Client: The target is the Arm DNA-binding domain-containing protein from Tenacibaculum aiptasiae, possibly just one domain of it: MSMKLSVLFICNRSKINKKGFCPMKCRITYNKKRREFTTGVFINPNHWGSKKQMLLKKVENSKIVNSKLSLTIQLIVKAIYLLRELINDQKNS

The starting design is a minibinder: MKKKYEILSKYSHEKYGKIVLALVKTKKGYLLLVAYKSEMSEEEVNKIVEKIEKEVEKEYKKYTKKERENAKLAEKAFKAVFEIFFGEE

In silico complex, binder last:
């Protein structure tokens, strides 16, 4: 059974800055372990689609933000691959 | 090493030693994110890079200039995954 990786972007409304923008965190769940990190992305929480995990298309700069979220996922997947290769290489020797 | 590596970060693990996260410029001119153990010989690291380059060559259009522009994000993602693999809850 193989549902091993989940990535969730979290807009914590309690951390809204003076301009009404919320910092976005990324939560990784892999093999039942969880870690979070800040993405450096700030968004208007009223424009955030939590179910779709993206900004609404009509919002200005939504392409830039959604592209950065997509890149974040790619970087997580690559990190998993790199570490699995290092671990597997040690086990095979 | 003959290949140019830009080291992004180093991580320590009690069992696996020091792990280095780096960017390397491929023959085709784009940057490749790699991880290797600090104790590995230059030859061993080159084999890892070659293996990853082969994967990128199959799908080279997916591995673009964005990794250089987002090295800090790459470090954050790698650290989080590293802690999942090796950290304790």
């Amino acid at each position: 059974m193989s549902m091993k990786l989940s990535v969730l972007f979290i807009c914590n409304r309690s951390k809204i800055n003076k301009k009404g923008f919320c910092p976005m965190k990324c939560r990784i769940t892999y093999n039942k372990k969880r870690r979070e990190f800040t993405t450096g992305v700030f968004i208007n929480p009223n424009h955030w689609g939590s179910k779709k995990q993206m900004l609404l298309k009509k919002v200005e700069n939504s392409k830039i933000v959604n592209s950065k979220l997509s890149l974040t996922i790619q970087l997580i997947v690559k990190a998993i691959y790199l570490l699995r290769e290092l671990i597997n290489d040690q086990k095979n020797s | 090493m003959k290949k140019k590596y830009e080291i992004l970060s180093k991580y320590s693990h009690e069992k696996y030693g020091k792990i280095v996260l780096a960017l390397v410029k491929t023959k085709k001119g784009y940057l490749l994110l790699v991880a290797y153990k600090s104790e590995m010989s230059e030859e061993e690291v080159n084999k890892i890079v070659e293996k990853i380059e082969k994967e990128v060559e199959k799908e080279y259009k997916k591995y673009t200039k964005k990794e250089r522009e987002n090295a800090k994000l790459a470090e954050k993602a790698f650290k989080a995954v590293f802690e999942i693999f090796f950290g304790e809850e």

Consultant: All structures and binding effects here are computational predictions, not laboratory measurements.

Client: If we put K15T, A77W and A80Q into the binder, is it predicted to hold the target any differently?

Consultant: Yes, far more weakly, with no reliable pose. The binder's A77 lies against target F37, L75 and I76, and its A80 against F37. Larger side chains may not fit there.

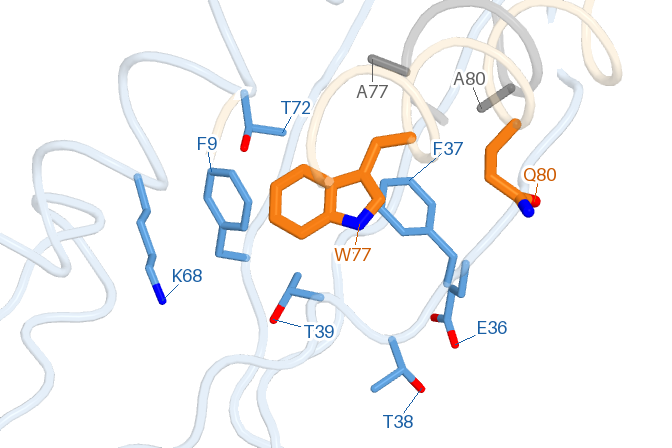
A77W and A80Q near target F37, T38 and T39, with old side chains gray, new ones orange and target residues blue. Only one of the repeated predictions is pictured each time, with dashes for its possible hydrogen bonds; only those that persist from model to model count as bonds in the text.

Client: Could F78Q, E83D, I84L and F86Q boost predicted affinity?

Consultant: No, it likely falls sharply, and the placement is uncertain. The binder's F78 and F86 cover a hydrophobic stretch of target helix, including A79, L82, L83 and I87, which polar glutamines probably suit poorly.

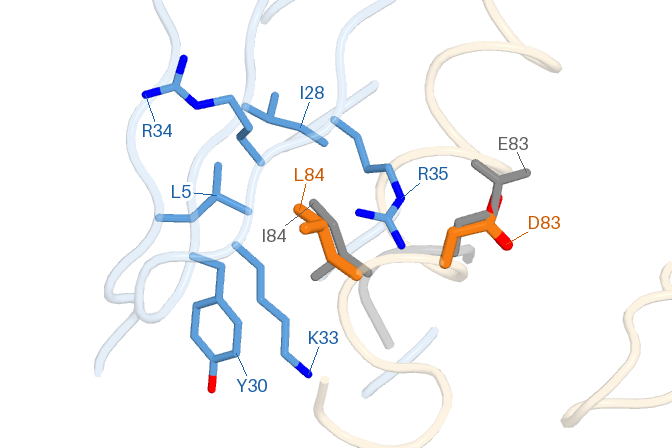
I84L and E83D beside target I28, Y30, K33 and R35.

Client: Do K51G, A77G and I84A favour binding or disfavour it?

Consultant: They strongly disfavour it in the prediction, leaving no trustworthy pose. Glycine cannot keep binder K51's salt bridge to target E85 and may loosen helices. Alanine offers little to replace I84's packing against target I28, Y30, K33 and R35.

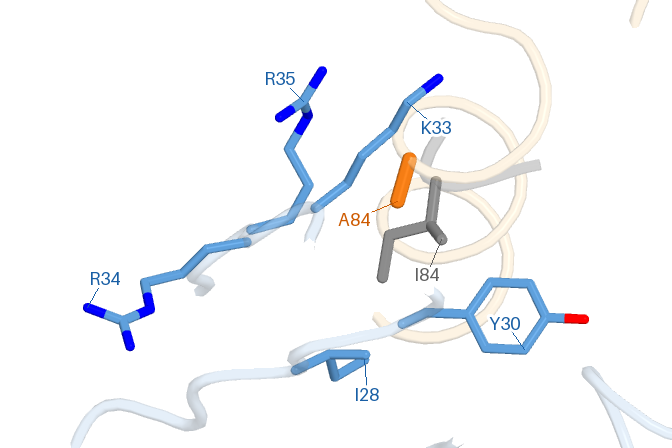
I84A with target I28, Y30, K33 and R35.

Client: My claim is that the E55K, E89N variant and the starting design bind about equally. True or false?

Consultant: True, as predicted, so neither substitution is kept. Binder position 89 loses its salt bridge to target R35, but K55 settles against target Y81 and binder E88 gains a backbone hydrogen bond to R35. These may offset each other.

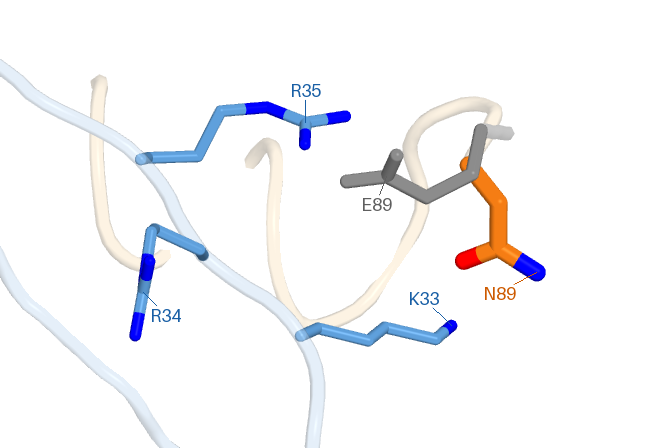
E89N near target K33, R34 and R35.

Client: With Y36V, A77Q and F85Y, does the modelled grip change?

Consultant: Yes, it weakens greatly, and no convincing pose emerges. The binder's F85 nestles among target Y30, I80, L83, R84 and I87, where a hydroxyl may be awkward. Crowding at binder position 77 is another possible cause.

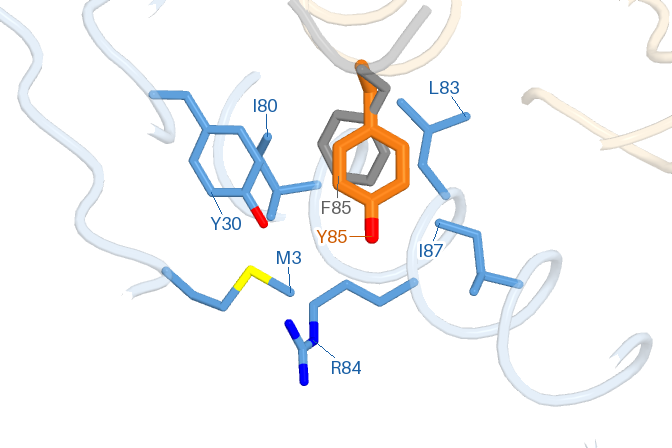
F85Y among target Y30, I80, L83, R84 and I87.

Client: Might A35F and V81I raise affinity?

Consultant: No, predicted binding drops. Binder I81 reaches further than valine, adding target I28 and I76. But F35 loses alanine's contact with target L82, and binder K37 loses its hydrogen bond to target Q90. Extra bulk in one spot may cost fit elsewhere.

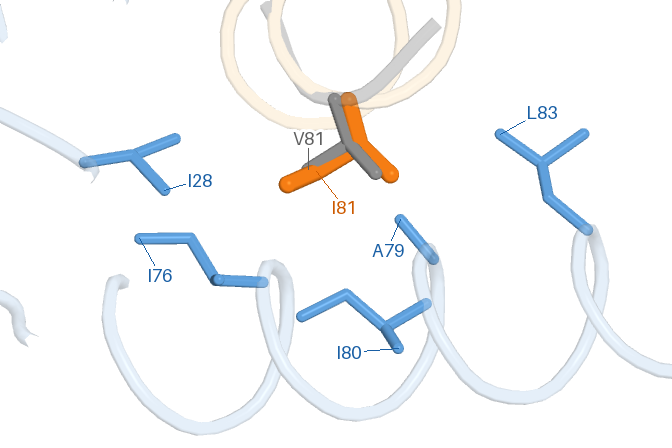
V81I with target I28, I76, A79, I80 and L83.

Client: Are F78L and I84F expected to help binding or hurt it?

Consultant: To hurt it badly, with no dependable pose. Both positions stay hydrophobic, so shape may matter: leucine offers less surface to the target helix, and phenylalanine may fit poorly beside target I28 and Y30.

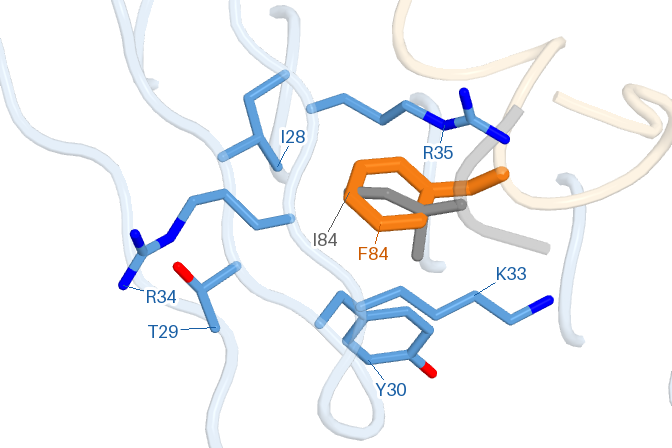
I84F beside target I28, Y30, K33 and R35.

Client: True or false: the H13S, E39D, Y63L, A80G variant binds about as well as the starting design?

Consultant: False; it is predicted to bind better and becomes the best design so far. Binder G80 gives up alanine's packing on target F37, and the other substituted residues make little or no contact. Elsewhere, binder Y11 hydrogen-bonds to target Q90 in place of K37, and binder E69 pairs with target K68, though contacts with target L82 are lost. The helix may sit more comfortably, but no single substitution can take the credit.

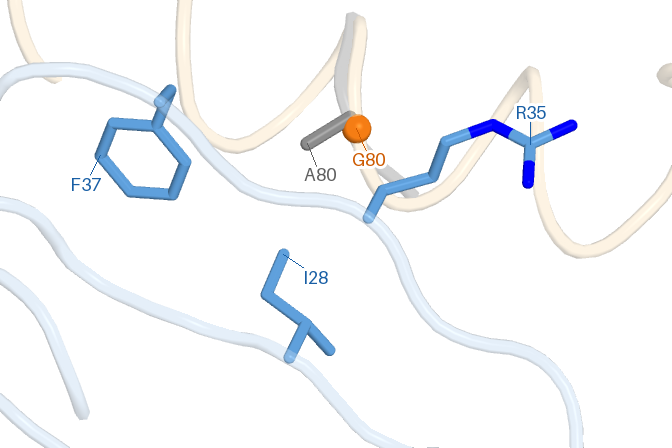
A80G near target I28, R35 and F37.

Client: If we add N70D, A77P and E88I to that design, does it hold on differently?

Consultant: Yes, predicted binding collapses and the pose is unresolved. Proline probably distorts the binder helix where A77 meets target L75. N70D also puts a charge beside target L71.

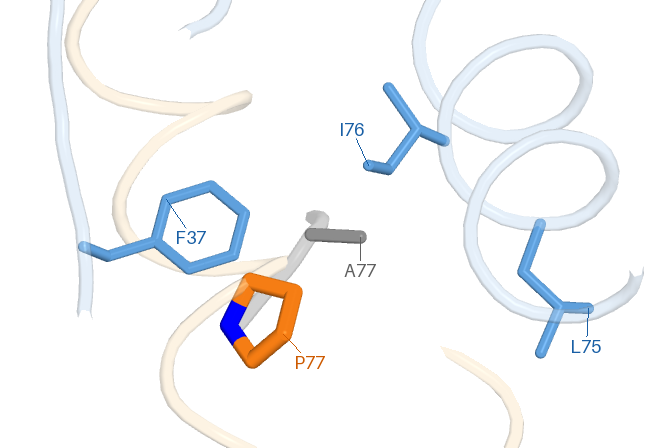
A77P with target F37, L75 and I76.

Client: Could Y11R and L73K strengthen binding?

Consultant: Yes, they likely do, and both are carried forward. Binder R11 loses tyrosine's hold on target Q90, while K73 only grazes target T39 and K68, where leucine lay against K68, T72 and L75. The binder shifts, bringing its Y16 onto target I87 and its I19 onto L86 and I87. Any gain may come from that repositioning, since both substituted sites lose contact.

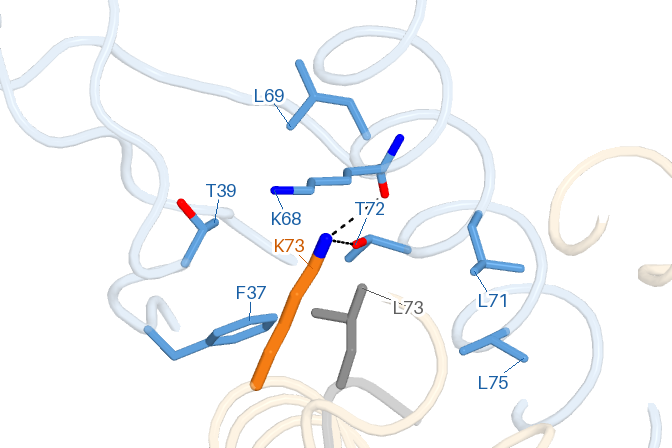
L73K near target T39, K68, T72 and L75.

Client: Do V56Y and I84W work for binding or against it?

Consultant: Heavily against it, by prediction. Binder Y56 extends from target K78 to L71, Q74 and L75, hydrogen-bonding to Q74's backbone. But W84 leaves target Y30 and K33 for I80 and L83, and binder K76 loses target F37. The large rings may disrupt the fit along the target's strands.

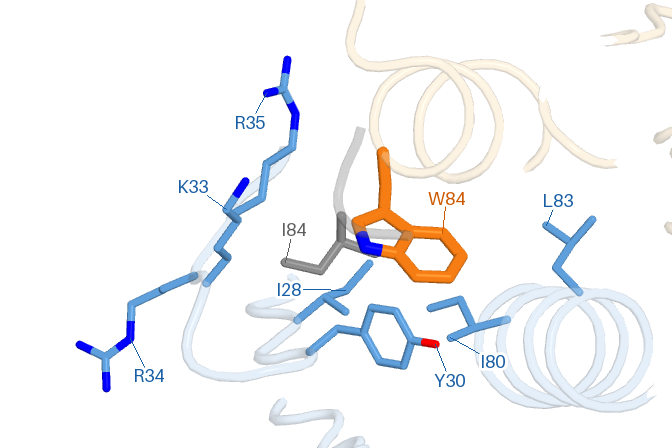
I84W among target I28, Y30, R35, I80 and L83.

Client: Suppose I claim that M40F, E59K, E83S and F86L leave binding about level with the best design so far.

Consultant: False; the prediction is far worse, without a credible pose. Binder F86 rests on target L83 and E83 on target R35, so shorter side chains might weaken both contacts. The effect of E59K, beside target S70 and L71, cannot be separated out.

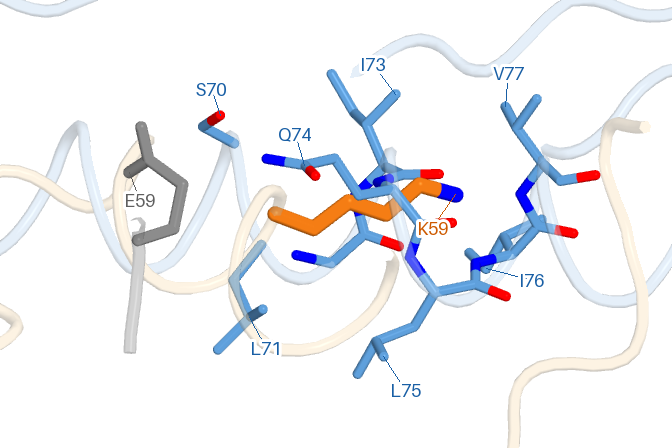
E59K near target S70 and L71, with the variant laid onto the earlier design's pose.

Client: Would swapping in E59K, K73L and E83D alter the hold?

Consultant: Yes, it is predicted to improve, making this the best design so far. Binder K59 now hydrogen-bonds to target Y81, the restored L73 rests on target T39, and D83 stays against target R35, adding a backbone hydrogen bond. The pose moves so that binder L21 meets target L86, and binder L33 trades target L75 for L82 and L83. That hydrophobic cover may help. E59K and E83D each appeared in a much poorer variant, so context evidently matters.

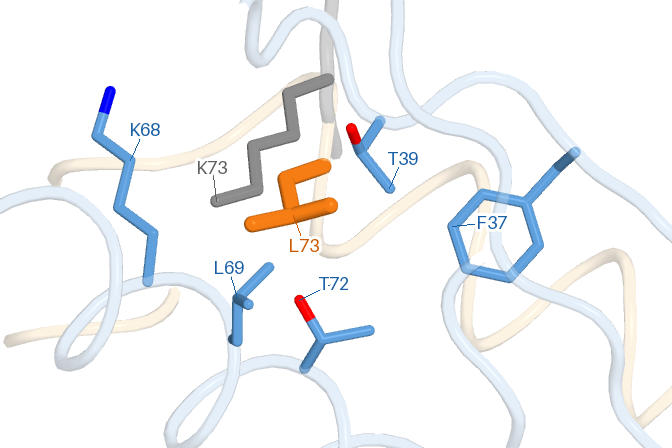
K73L near target F37, T39 and K68.

Client: Could I19T, Y60W, A74N and I84T increase affinity?

Consultant: No, they likely reduce it. Binder T84 keeps target I28 and Y30 but loses K33 and R35, and N74 only brushes target L75, which alanine sat against. Binder W60 gains a hydrogen bond to target Q74, yet the shifted pose loses the packing of binder L21 and L33 on the target helix, which may outweigh it.

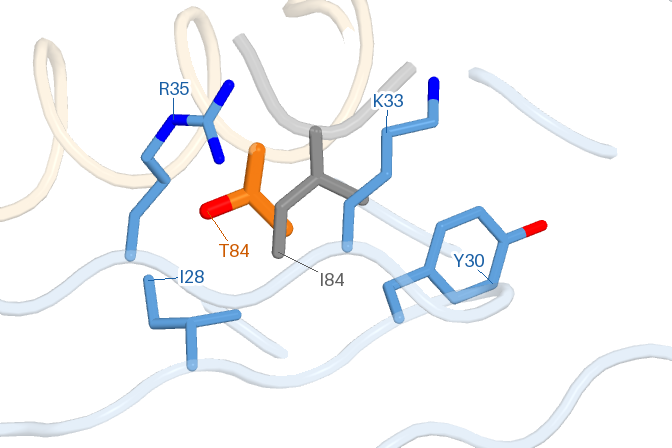
I84T with target I28, Y30, K33 and R35.

Client: Are L63D, I84Y and F85Y favourable or unfavourable?

Consultant: Unfavourable, the prediction says. Both tyrosines hydrogen-bond to the target's backbone, but binder Y85 no longer lies against target Y30. Binder D63 abandons leucine's contacts with target Q74, L75 and K78, and binder L21 and L33 slip off target L86, L82 and L83. The new bonds apparently do not repay the lost packing.

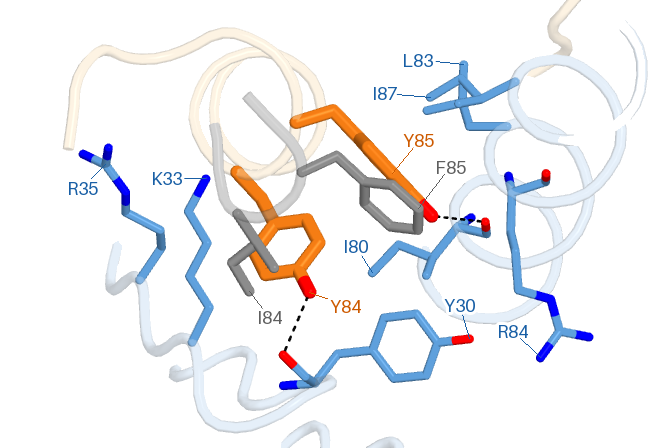
F85Y and I84Y near target Y30, K33, I80 and R84.

Client: Here is a claim: the A35D, L73W, V81A, F86Y variant matches the best design so far. Is it true?

Consultant: No, its predicted binding is much weaker and its placement unreliable. Binder A35 faces target L86 and Q90, where a charge may be hard to bury. V81A shrinks the side chain covering target I76, A79 and I80. Either could contribute, as could the bulkier rings.

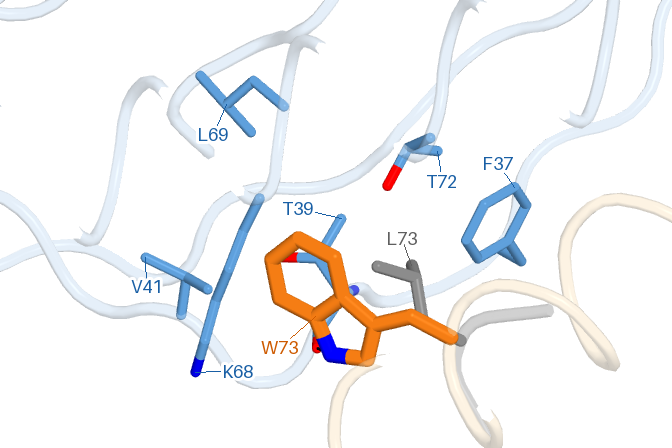
L73W near target F37, T39 and K68.

Client: If we introduce I19V and G80E, does the binder hold on any differently?

Consultant: Yes, far less well in the model. Binder E80 forms a salt bridge with target R35 and lies against F37, but binder A35 loses target L86 and Q90, and K59 loses target Y81. Binder V19 also lets go of Q90. A long side chain at position 80 may push the binder out of place.

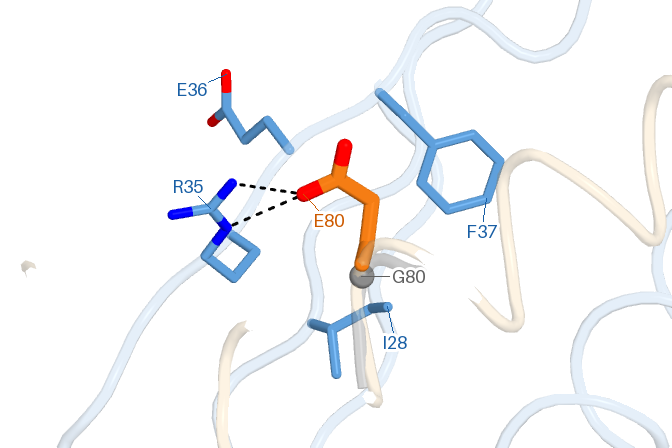
G80E with target I28, R35 and F37.

Client: Might L33K and E89D boost binding?

Consultant: No, a large drop is predicted, so neither is kept. Binder D89 retains the salt bridge to target R35, but K33 loses all of leucine's packing on target A79, L82 and L83. A charge facing that hydrophobic patch is the likelier cause.

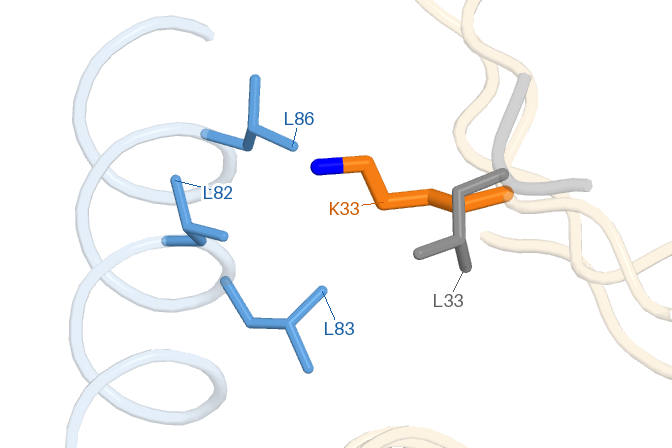
L33K near target L82, L83 and L86, with the old binder laid onto the new pose.

Client: Which design comes out best overall?

Consultant: The one from the E59K, K73L and E83D step. It carries Y11R, H13S, E39D, E59K, Y63L, A80G and E83D, and is predicted to bind far better than the start, with a confidently modelled interface.

Its sequence is: MKKKYEILSKRSSEKYGKIVLALVKTKKGYLLLVAYKSDMSEEEVNKIVEKIEKEVEKKYKKLTKKERENAKLAEKAFKGVFDIFFGEE

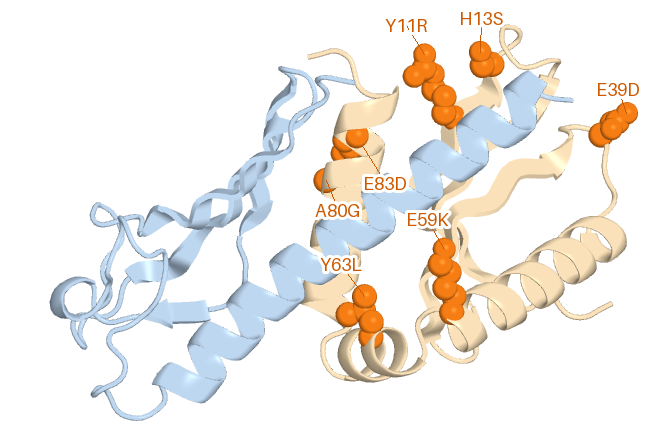
The whole final complex, with the target pale blue, the binder pale orange and side chains that differ from the start as orange spheres.

Client: So what does this target want from a binder?

Consultant: The predictions favour hydrophobic cover along the target helix from L71 to I87. The binder supplies it with F78, V81, F82, F85 and F86 on its own helix, L21, L33 and A35 on its strands, and L63 near target L75.

Against the target's strands, they favour isoleucine at binder position 84, beside target I28 and Y30; every variant replacing it fared worse. They also favour small residues near target F37: alanine at binder position 77 and glycine or alanine at 80.

Polar contacts line the edges. Binder K76 hydrogen-bonds to target T38 and K59 to Y81, while binder E67 pairs with target K78, and D83 and E89 meet R35.

The predictions argue against charged or polar groups on the hydrophobic face, bulk or proline at the small positions, and new bonds gained at the expense of packing. Because substitutions always came in groups, these preferences for single positions remain inferences.